Designing a minibinder against a CARDB domain-containing protein

The surface this binder covers is mostly a face of beta strands, with loops at its edges. It offers two exposed aromatic rings, several aspartates, an arginine, and a stretch of serines and threonines. It belongs to a CARDB domain-containing protein from a Planctomycetota bacterium, and the sequence shown may be just one domain of that protein.

The target sequence is: MAGTLPRTATVVLAAVLIASSGCGRRSDIDLTFDHGLRSSPTPPTSLVPLTLSFDIINDSLDDVDNVEWVINRDGVAFKSGIIGHIDDGDFDFGTVSFTETAGSHIYEFVIDPANRIRERSEDNNVSVITVVVPPGGTG

The starting binder, a helical protein of 85 residues, is: SVDELSRAFKALIREQAPKPARREVGDKFFDFLEERGPGAAARLYDAVRRIFAEHGRRLPPKEEVVAHFAERMGDLDALLRILEQ

Co-folded model of the target and the binder:
Amino acid sequence: MAGTLPRTATVVLAAVLIASSGCGRRSDIDLTFDHGLRSSPTPPTSLVPLTLSFDIINDSLDDVDNVEWVINRDGVAFKSGIIGHIDDGDFDFGTVSFTETAGSHIYEFVIDPANRIRERSEDNNVSVITVVVPPGGTG
Amino acid sequence: SVDELSRAFKALIREQAPKPARREVGDKFFDFLEERGPGAAARLYDAVRRIFAEHGRRLPPKEEVVAHFAERMGDLDALLRILEQ
Repeated sequence: MAGTLPRTATVVLAAVLIASSGCGRRSDIDLTFDHGLRSSPTPPTSLVPLTLSFDIINDSLDDVDNVEWVINRDGVAFKSGIIGHIDDGDFDFGTVSFTETAGSHIYEFVIDPANRIRERSEDNNVSVITVVVPPGGTG
Repeated sequence: SVDELSRAFKALIREQAPKPARREVGDKFFDFLEERGPGAAARLYDAVRRIFAEHGRRLPPKEEVVAHFAERMGDLDALLRILEQ
């Protein structure tokens, strides 16, 4: 087997082998956010539908199925869904749109709220934003 | 609606984008949703085209991309208003 790997790749391979032998963190699944929960338009109004956008990243070596998510609004369950499949190293995303009332509103996006998917570490499965909708002013 | 636009965009990236580019393309779409305004759609198209090219792929011409969205969205005037905000 002639040395077909470049020197840099050889060093990386050795580091991986060392980490594997000493690490108890060979997690199958790690779900996280790239940007977390975001809202638009900015600034918001009560006359234009508010859009919440979210992403979920499968930062692991295994595919994941049936990833549940919820969005809570002002502490109350508001929207939910299931992402059927995310390949290893891939992501998925979505939006929900609705007309919101004037006031300060807290939205909380939670991945796997029932904790059905074993994750390798404590990563943050929750993303929170506050949106302040000004009083409606048209008319 | 924005939700219809988002679903159409997700379908486009799943059908056309190489897997390593999908996350980067999705980021540009989120930036577009937050910044909306004159020229935002053209800037999104150009950014996505550049990302595809970096991965050795060609994004379809604008006309085909617009047709993709028109087929999946029932209100093209609403799409144009969103894109021109």

Every structure and binding effect described here is computed, and none has been measured. The binder meets the target with its first two helices and the loop that follows them. Each round mutates the working design, the best one so far, and is compared with it.

Would G26→L + F29→Y hurt the binder's grip on the target? No, it is predicted to improve it. Both positions lie on helix 2. The glycine only grazes target F91, whereas leucine rests against both F91 and F93, and the tyrosine keeps the contact that the phenylalanine has with F93. Covering exposed rings with a hydrophobic side chain is a plausible source of the gain, and leucine also suits a helix better than glycine, though neither mutation is tested alone. Both enter the working design.

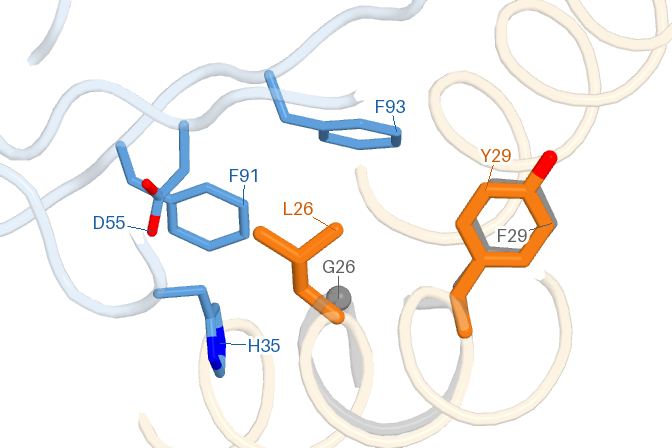
G26→L + F29→Y beside target H35, D55, F91 and F93, with old side chains gray, new ones orange and target residues blue. Each close-up shows one of several predicted models, with close polar atoms joined by dashes; the text counts only contacts that most of the models share.

Is R23→K a gain-of-affinity mutation? No, predicted affinity is about the same. On helix 2, the arginine forms a salt bridge with target D34 and lies against I57 and F91. Lysine keeps D34 and F91, gives up I57, and adds a salt bridge to D55 and a hydrogen bond to H35. Either positive side chain seems to suit this acidic spot. The working design keeps its arginine.

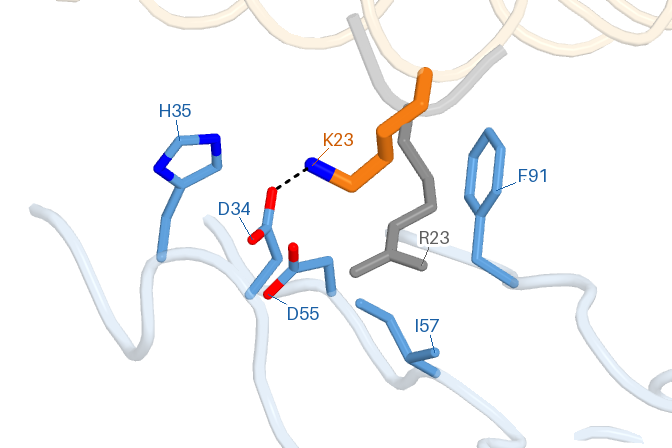
R23→K among target D34, H35, D55, I57 and F91.

Does R22→V + R23→H + Q85→I outperform the working design? No, it is predicted to bind far worse, and no reliable bound arrangement emerges. In the working design the two helix 2 arginines pair with target D90 and D34, and both touch F91. Valine has no charge and histidine is usually neutral, so losing those pairings is a likely cause. Binder Q85, at the end of the chain, has no lasting target contact to lose.

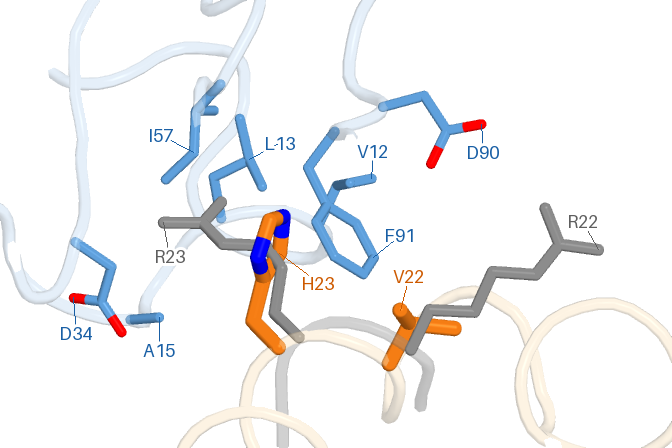
R22→V and R23→H, with target D34, I57, D90 and F91 among the residues drawn.

Is R23→K + F30→L + R36→N a stronger binder or a weaker one? A much weaker one, by prediction. Binder F30, on helix 2, spreads across target R38, S53, F54, D55 and F93, while leucine reaches only H35. In the binder's loop, R36 hydrogen bonds to target S40, but asparagine merely brushes P41 and T42. The lysine still pairs with target D34 and is neutral on its own, so suspicion falls on the other two mutations.

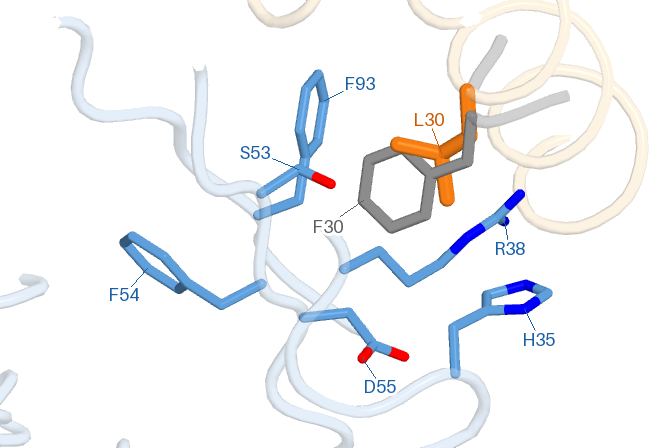
F30→L beside target H35, R38, S53, F54, D55 and F93.

Is R23→K + F69→L favourable or unfavourable for binding? Strongly unfavourable in the prediction, which cannot settle on a position for the binder. Since the lysine alone is tolerated, this points to F69→L, or to the combination. Binder F69 sits on helix 4 and makes no consistent contact with the target. Its ring may support the binder's own fold, but the interface contacts do not explain the loss.

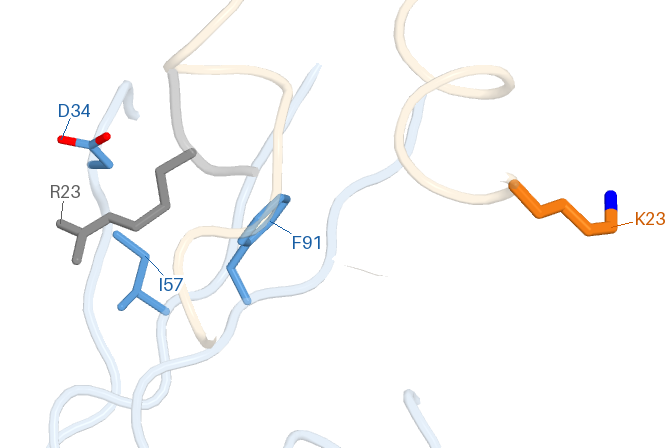
R23→K near target D34, I57 and F91, with the variant overlaid on the earlier design's pose.

Would R14→Y + L26→M + L33→Y loosen the binder's hold? Yes, predicted binding falls sharply. On helix 1, tyrosine 14 trades a salt bridge with target D92 for hydrogen bonds to D90 and the F91 backbone, plus packing on F91 and F93. Methionine 26 keeps both rings and extends to target H35 and D55. Tyrosine 33 lies against target S40 and T51, without the backbone hydrogen bond that L33 makes to S40.

Elsewhere, binder F9 gains contact with F93, but binder I13 leaves F93, R22 leaves F91, and D31 loses its salt bridge to target R38. The new contacts apparently do not repay the ones displaced.

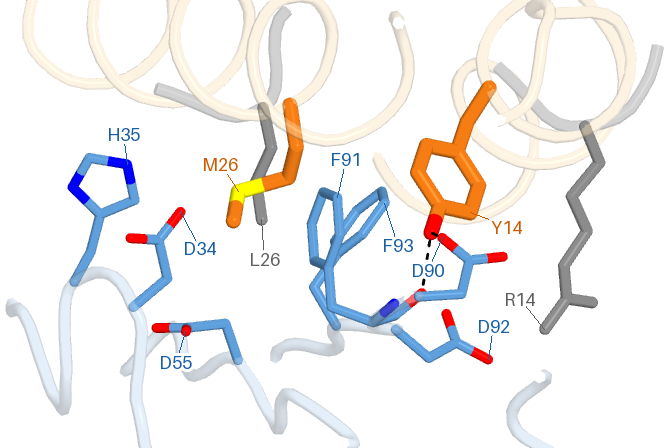
R14→Y and L26→M around target H35, D55, D90, F91, D92 and F93.

Does F9→V + K10→E + R23→M raise affinity? No, the computed affinity is far lower, with no dependable model of the complex. Binder K10, on helix 1, pairs with target D92, lies along F93 and hydrogen bonds to its backbone. Glutamate would put a negative charge beside that aspartate, and methionine 23 cannot pair with target D34. Either could be costly, while binder F9 only skims F93.

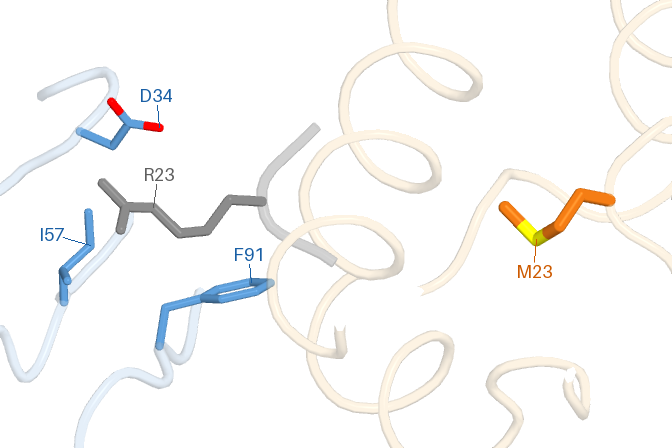
R23→M near target D34, I57 and F91, superimposed on the earlier design's pose.

Does V2→I + I13→N + R22→I bind better than the working design? No, it is expected to fall far behind, and its placement is uncertain. On helix 1, V2 touches target T51 and I13 touches F93. Isoleucine is a modest change from valine, but asparagine would bring a polar group to an aromatic surface, and isoleucine 22 gives up the charge that pairs with target D90. Their shares of the loss cannot be separated.

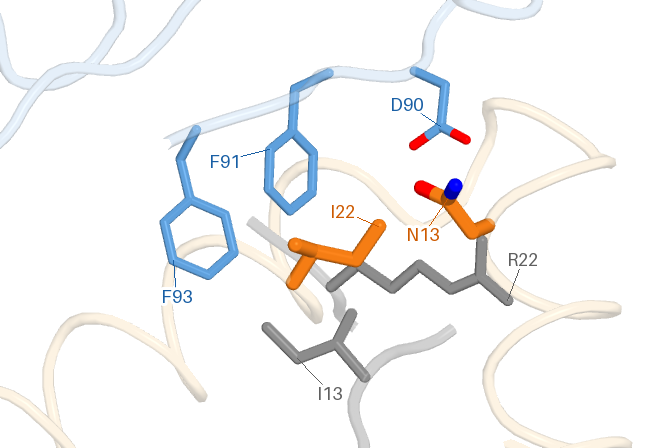
I13→N and R22→I near target D90, F91 and F93, placed in the earlier design's pose.

Which better describes K19→Y + R23→W, stronger or weaker? Far weaker, as modelled, with no convincing docked structure. These helix 2 residues form salt bridges in the working design, K19 with target D87 and R23 with target D34. Bulky neutral rings can replace neither bridge, which suggests that this acidic edge is better served by charge than by size.

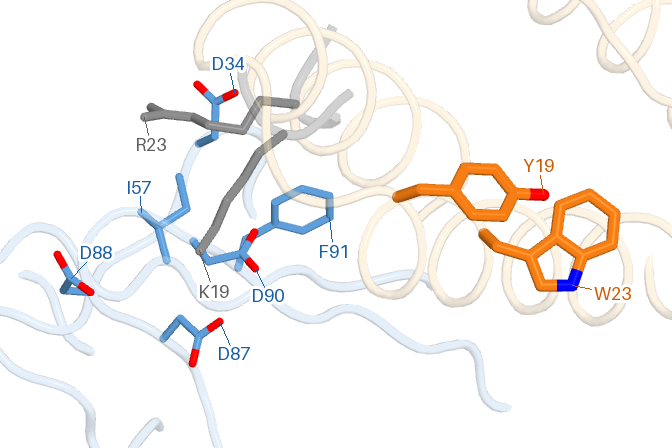
K19→Y and R23→W near target D34, I57, D87, D90 and F91, overlaid on the earlier design's pose.

Should we count K10→F + L26→E + Y29→S as favourable or unfavourable? Very unfavourable for predicted binding, and the binder finds no well-defined seat. All three original residues touch target F93. Phenylalanine cannot make the lysine's salt bridge to target D92, glutamate brings charge to the exposed rings, and serine is probably too short to cover them. The aromatic patch is disturbed from several sides at once.

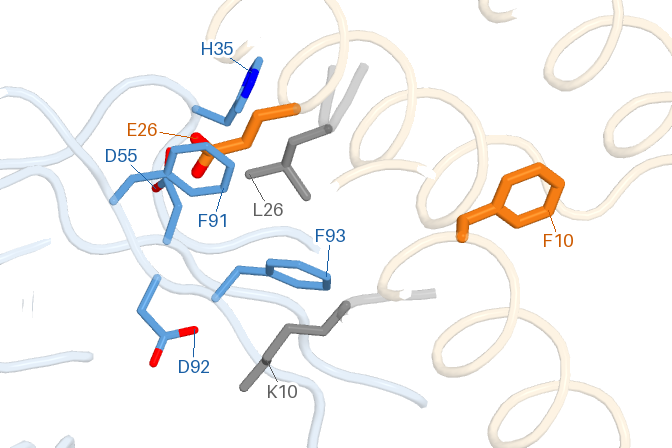
K10→F and L26→E near target D55, F91, D92 and F93, set in the earlier design's pose.

Would M73→I weaken the binder's grip? No, the prediction is that it strengthens it. Position 73 is in a binder loop, and neither methionine nor isoleucine holds a steady contact with the target. The contact gained is elsewhere, where binder R36 now rests on target P41. The less flexible isoleucine may subtly adjust the fold, but the contacts do not show how. The mutation joins the working design.

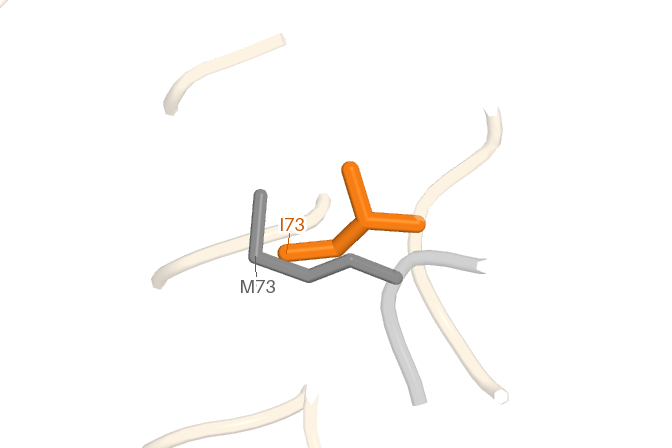
M73→I, with no target residue near enough to be drawn.

Is D3→T + I13→A + D27→N a gain in affinity? No, it is a large predicted loss. Near the start of helix 1, D3 hydrogen bonds to target T95 and S97 and to the backbone of V96 and S97, all of which threonine hardly reaches. Alanine 13 loses contact with target F93. Asparagine 27 keeps the hydrogen bond to target H35 and removes a negative charge near D34, and binder R22 pairs with target D90. Any benefit there seems outweighed by the losses on helix 1.

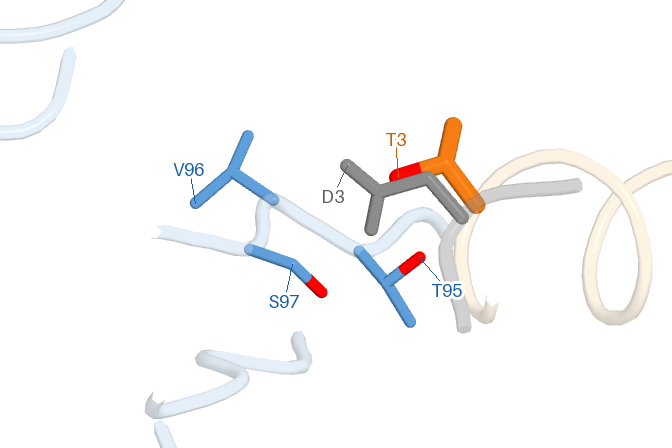
D3→T beside target T95, V96 and S97.

Does K19→M + L26→Y + R36→G outperform the working design? No, its modelled binding is much poorer, and the bound structure is not trustworthy. Methionine removes the charge that pairs with target D87, and glycine removes the side chain that reaches target S40 and P41. Tyrosine may also be too bulky where leucine fits against target F91 and F93, though this combination cannot establish that.

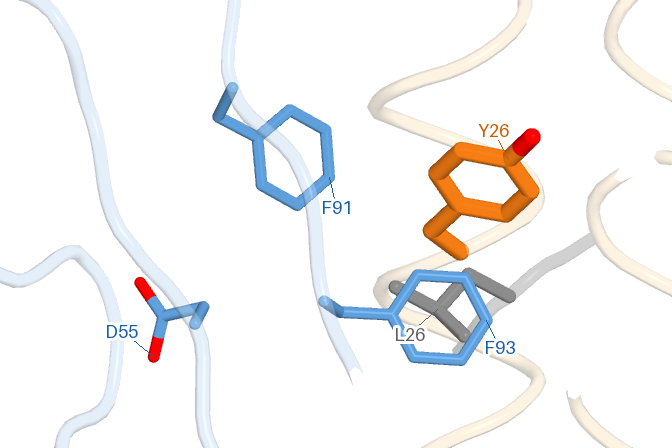
L26→Y beside target D55, F91 and F93.

Stronger or weaker: which is D3→L + F30→L + E34→T? Much weaker, according to the prediction, which yields no clear binding mode. Leucine 3 has no side-chain oxygen to bond with target T95 and S97. Leucine 30 lacks the broad ring that covers target R38, S53 and F93, and threonine cannot make the salt bridge from binder E34, on helix 2, to R38. Any of these could contribute.

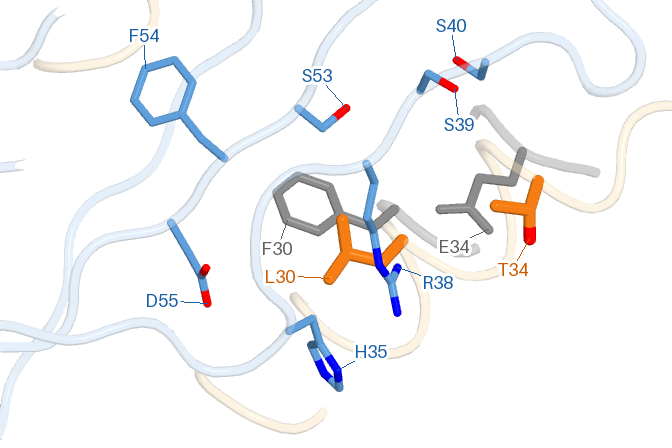
F30→L and E34→T near target R38, S53, F54 and D55, superimposed on the earlier design's pose.

Is L12→F + R23→K + K62→P favourable or unfavourable? Favourable, by prediction. Lysine 23 pairs with both target D34 and D55, where arginine pairs only with D34. It keeps F91 and lets go of I57, while binder D27 loses its hydrogen bond to target H35. Positions 12, on helix 1, and 62, on helix 4, have no regular target contact before or after. Because R23→K alone is neutral in an earlier design, the gain may come through the binder's fold or from the combination. All three mutations are carried forward.

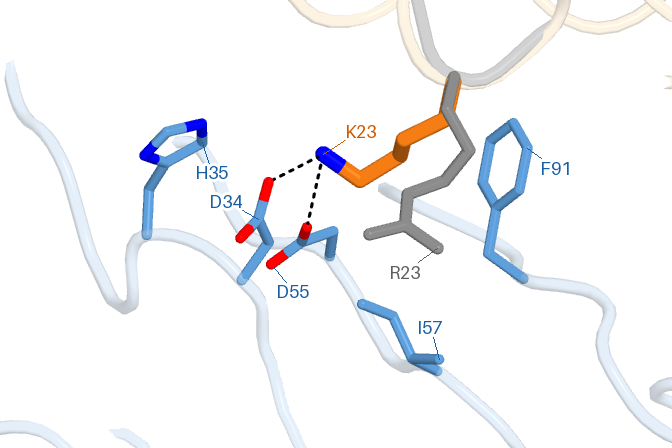
R23→K beside target D34, H35, D55, I57 and F91.

Would V2→Q + K23→M + D27→Y hurt the binder's hold on the target? Yes, severely in the prediction, leaving no credible placement. Methionine cannot keep the lysine's salt bridges to target D34 and D55. Tyrosine removes a like charge near D34 but adds considerable bulk, and glutamine makes the contact with target T51 more polar. The lost positive charge is a reasonable suspect, though it is not isolated.

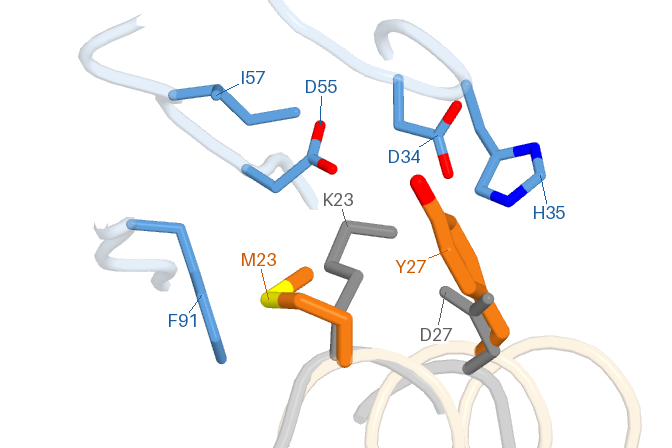
K23→M and D27→Y near target D34, H35, D55 and F91, placed in the earlier design's pose.

Does D3→Y + K10→Y increase affinity? No, expected affinity drops steeply, and how the two proteins would meet is unclear. The mutations replace two polar anchors on helix 1: the aspartate that bonds to target T95, V96 and S97, and the lysine that engages D92 and F93. Tyrosine can hydrogen bond, but it is uncharged and probably the wrong shape for either site.

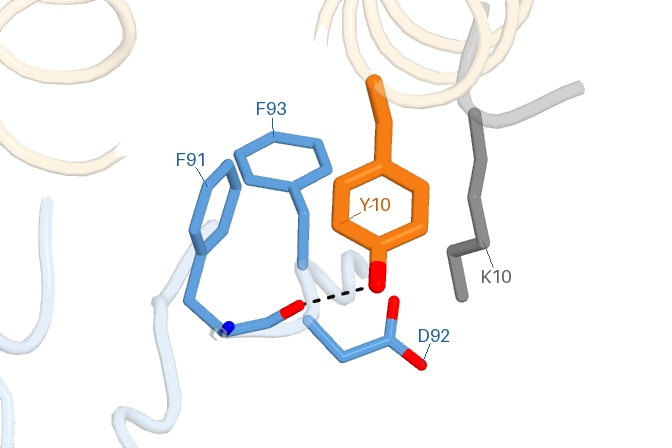
K10→Y beside target F91, D92 and F93.

Does K10→F + F30→Y + R36→P beat the working design? No, it is predicted to do far worse, again without a reliable complex. Phenylalanine 10 forfeits the salt bridge to target D92. Proline constrains the binder's loop and cannot reach target S40 as arginine does. Tyrosine 30 keeps a ring but adds a hydroxyl that would need room near target R38, S53 and F54, and its effect alone is unknown.

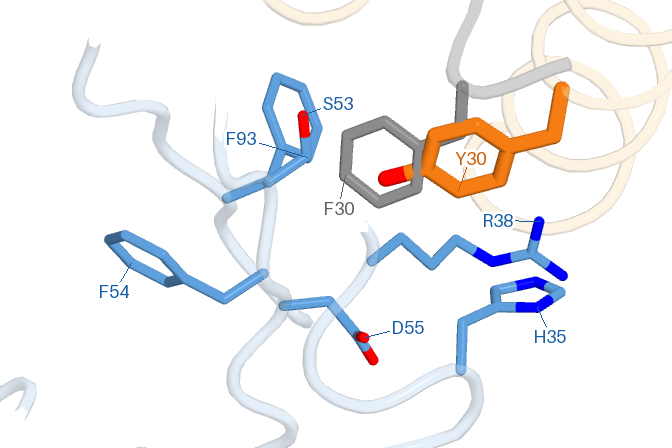
F30→Y among target H35, R38, S53, F54, D55 and F93.

Is V2→T + R14→K the stronger binder or the weaker? The weaker in the prediction, though not drastically. Threonine touches target T51 just as valine does, but lysine 14 scarcely reaches target D92, with which arginine forms a salt bridge. Elsewhere, binder R22 pairs with target D90 and binder D27 bonds to H35, while binder R36 loses its hydrogen bond to S40. Arginine's longer reach may matter at position 14, though both mutations could play a part.

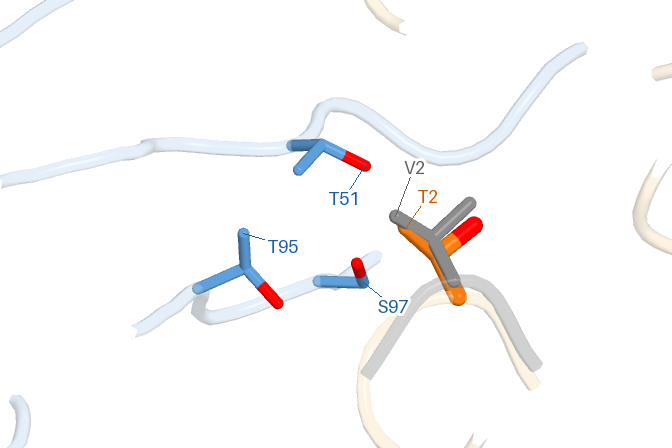
V2→T near target T51, T95 and S97.

The best design overall carries L12→F + R23→K + G26→L + F29→Y + K62→P + M73→I. It is predicted to bind far better than the starting design, and its interface is modelled with confidence.

Its sequence is: SVDELSRAFKAFIREQAPKPARKEVLDKYFDFLEERGPGAAARLYDAVRRIFAEHGRRLPPPEEVVAHFAERIGDLDALLRILEQ

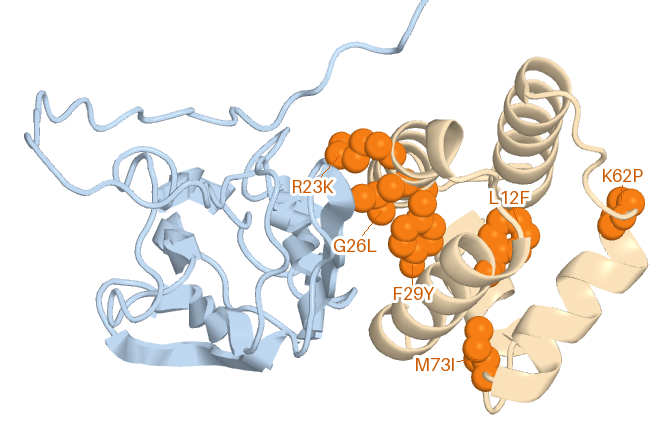
The whole final complex, with the target pale blue, the binder pale orange, and side chains that differ from the start as orange spheres.

What, then, does this target want from a binder? The predictions favor hydrophobic cover for target F91 and F93, supplied by leucine at binder position 26, tyrosine at 29 and a broad phenylalanine ring at 30. Around that centre they favor matched charges: binder K10 and R14 facing target D92, lysine or arginine at 23 facing the acidic spot at D34 and D55, and binder D31 and E34 facing target R38. At the two ends, they favor an aspartate at binder position 3 for hydrogen bonds to target T95 through S97, supported by binder S6, and an arginine at 36 reaching target S40 and P41.

The predictions argue against replacing these charged anchors with neutral side chains, even large aromatic ones, and against shrinking or charging the residues over the rings. Most of that evidence comes from combined mutations, so it is firmer for the pattern than for any one position. Residues away from the target also deserve care, since isoleucine at binder position 73 improves predicted binding and leucine at 69 accompanies a large loss.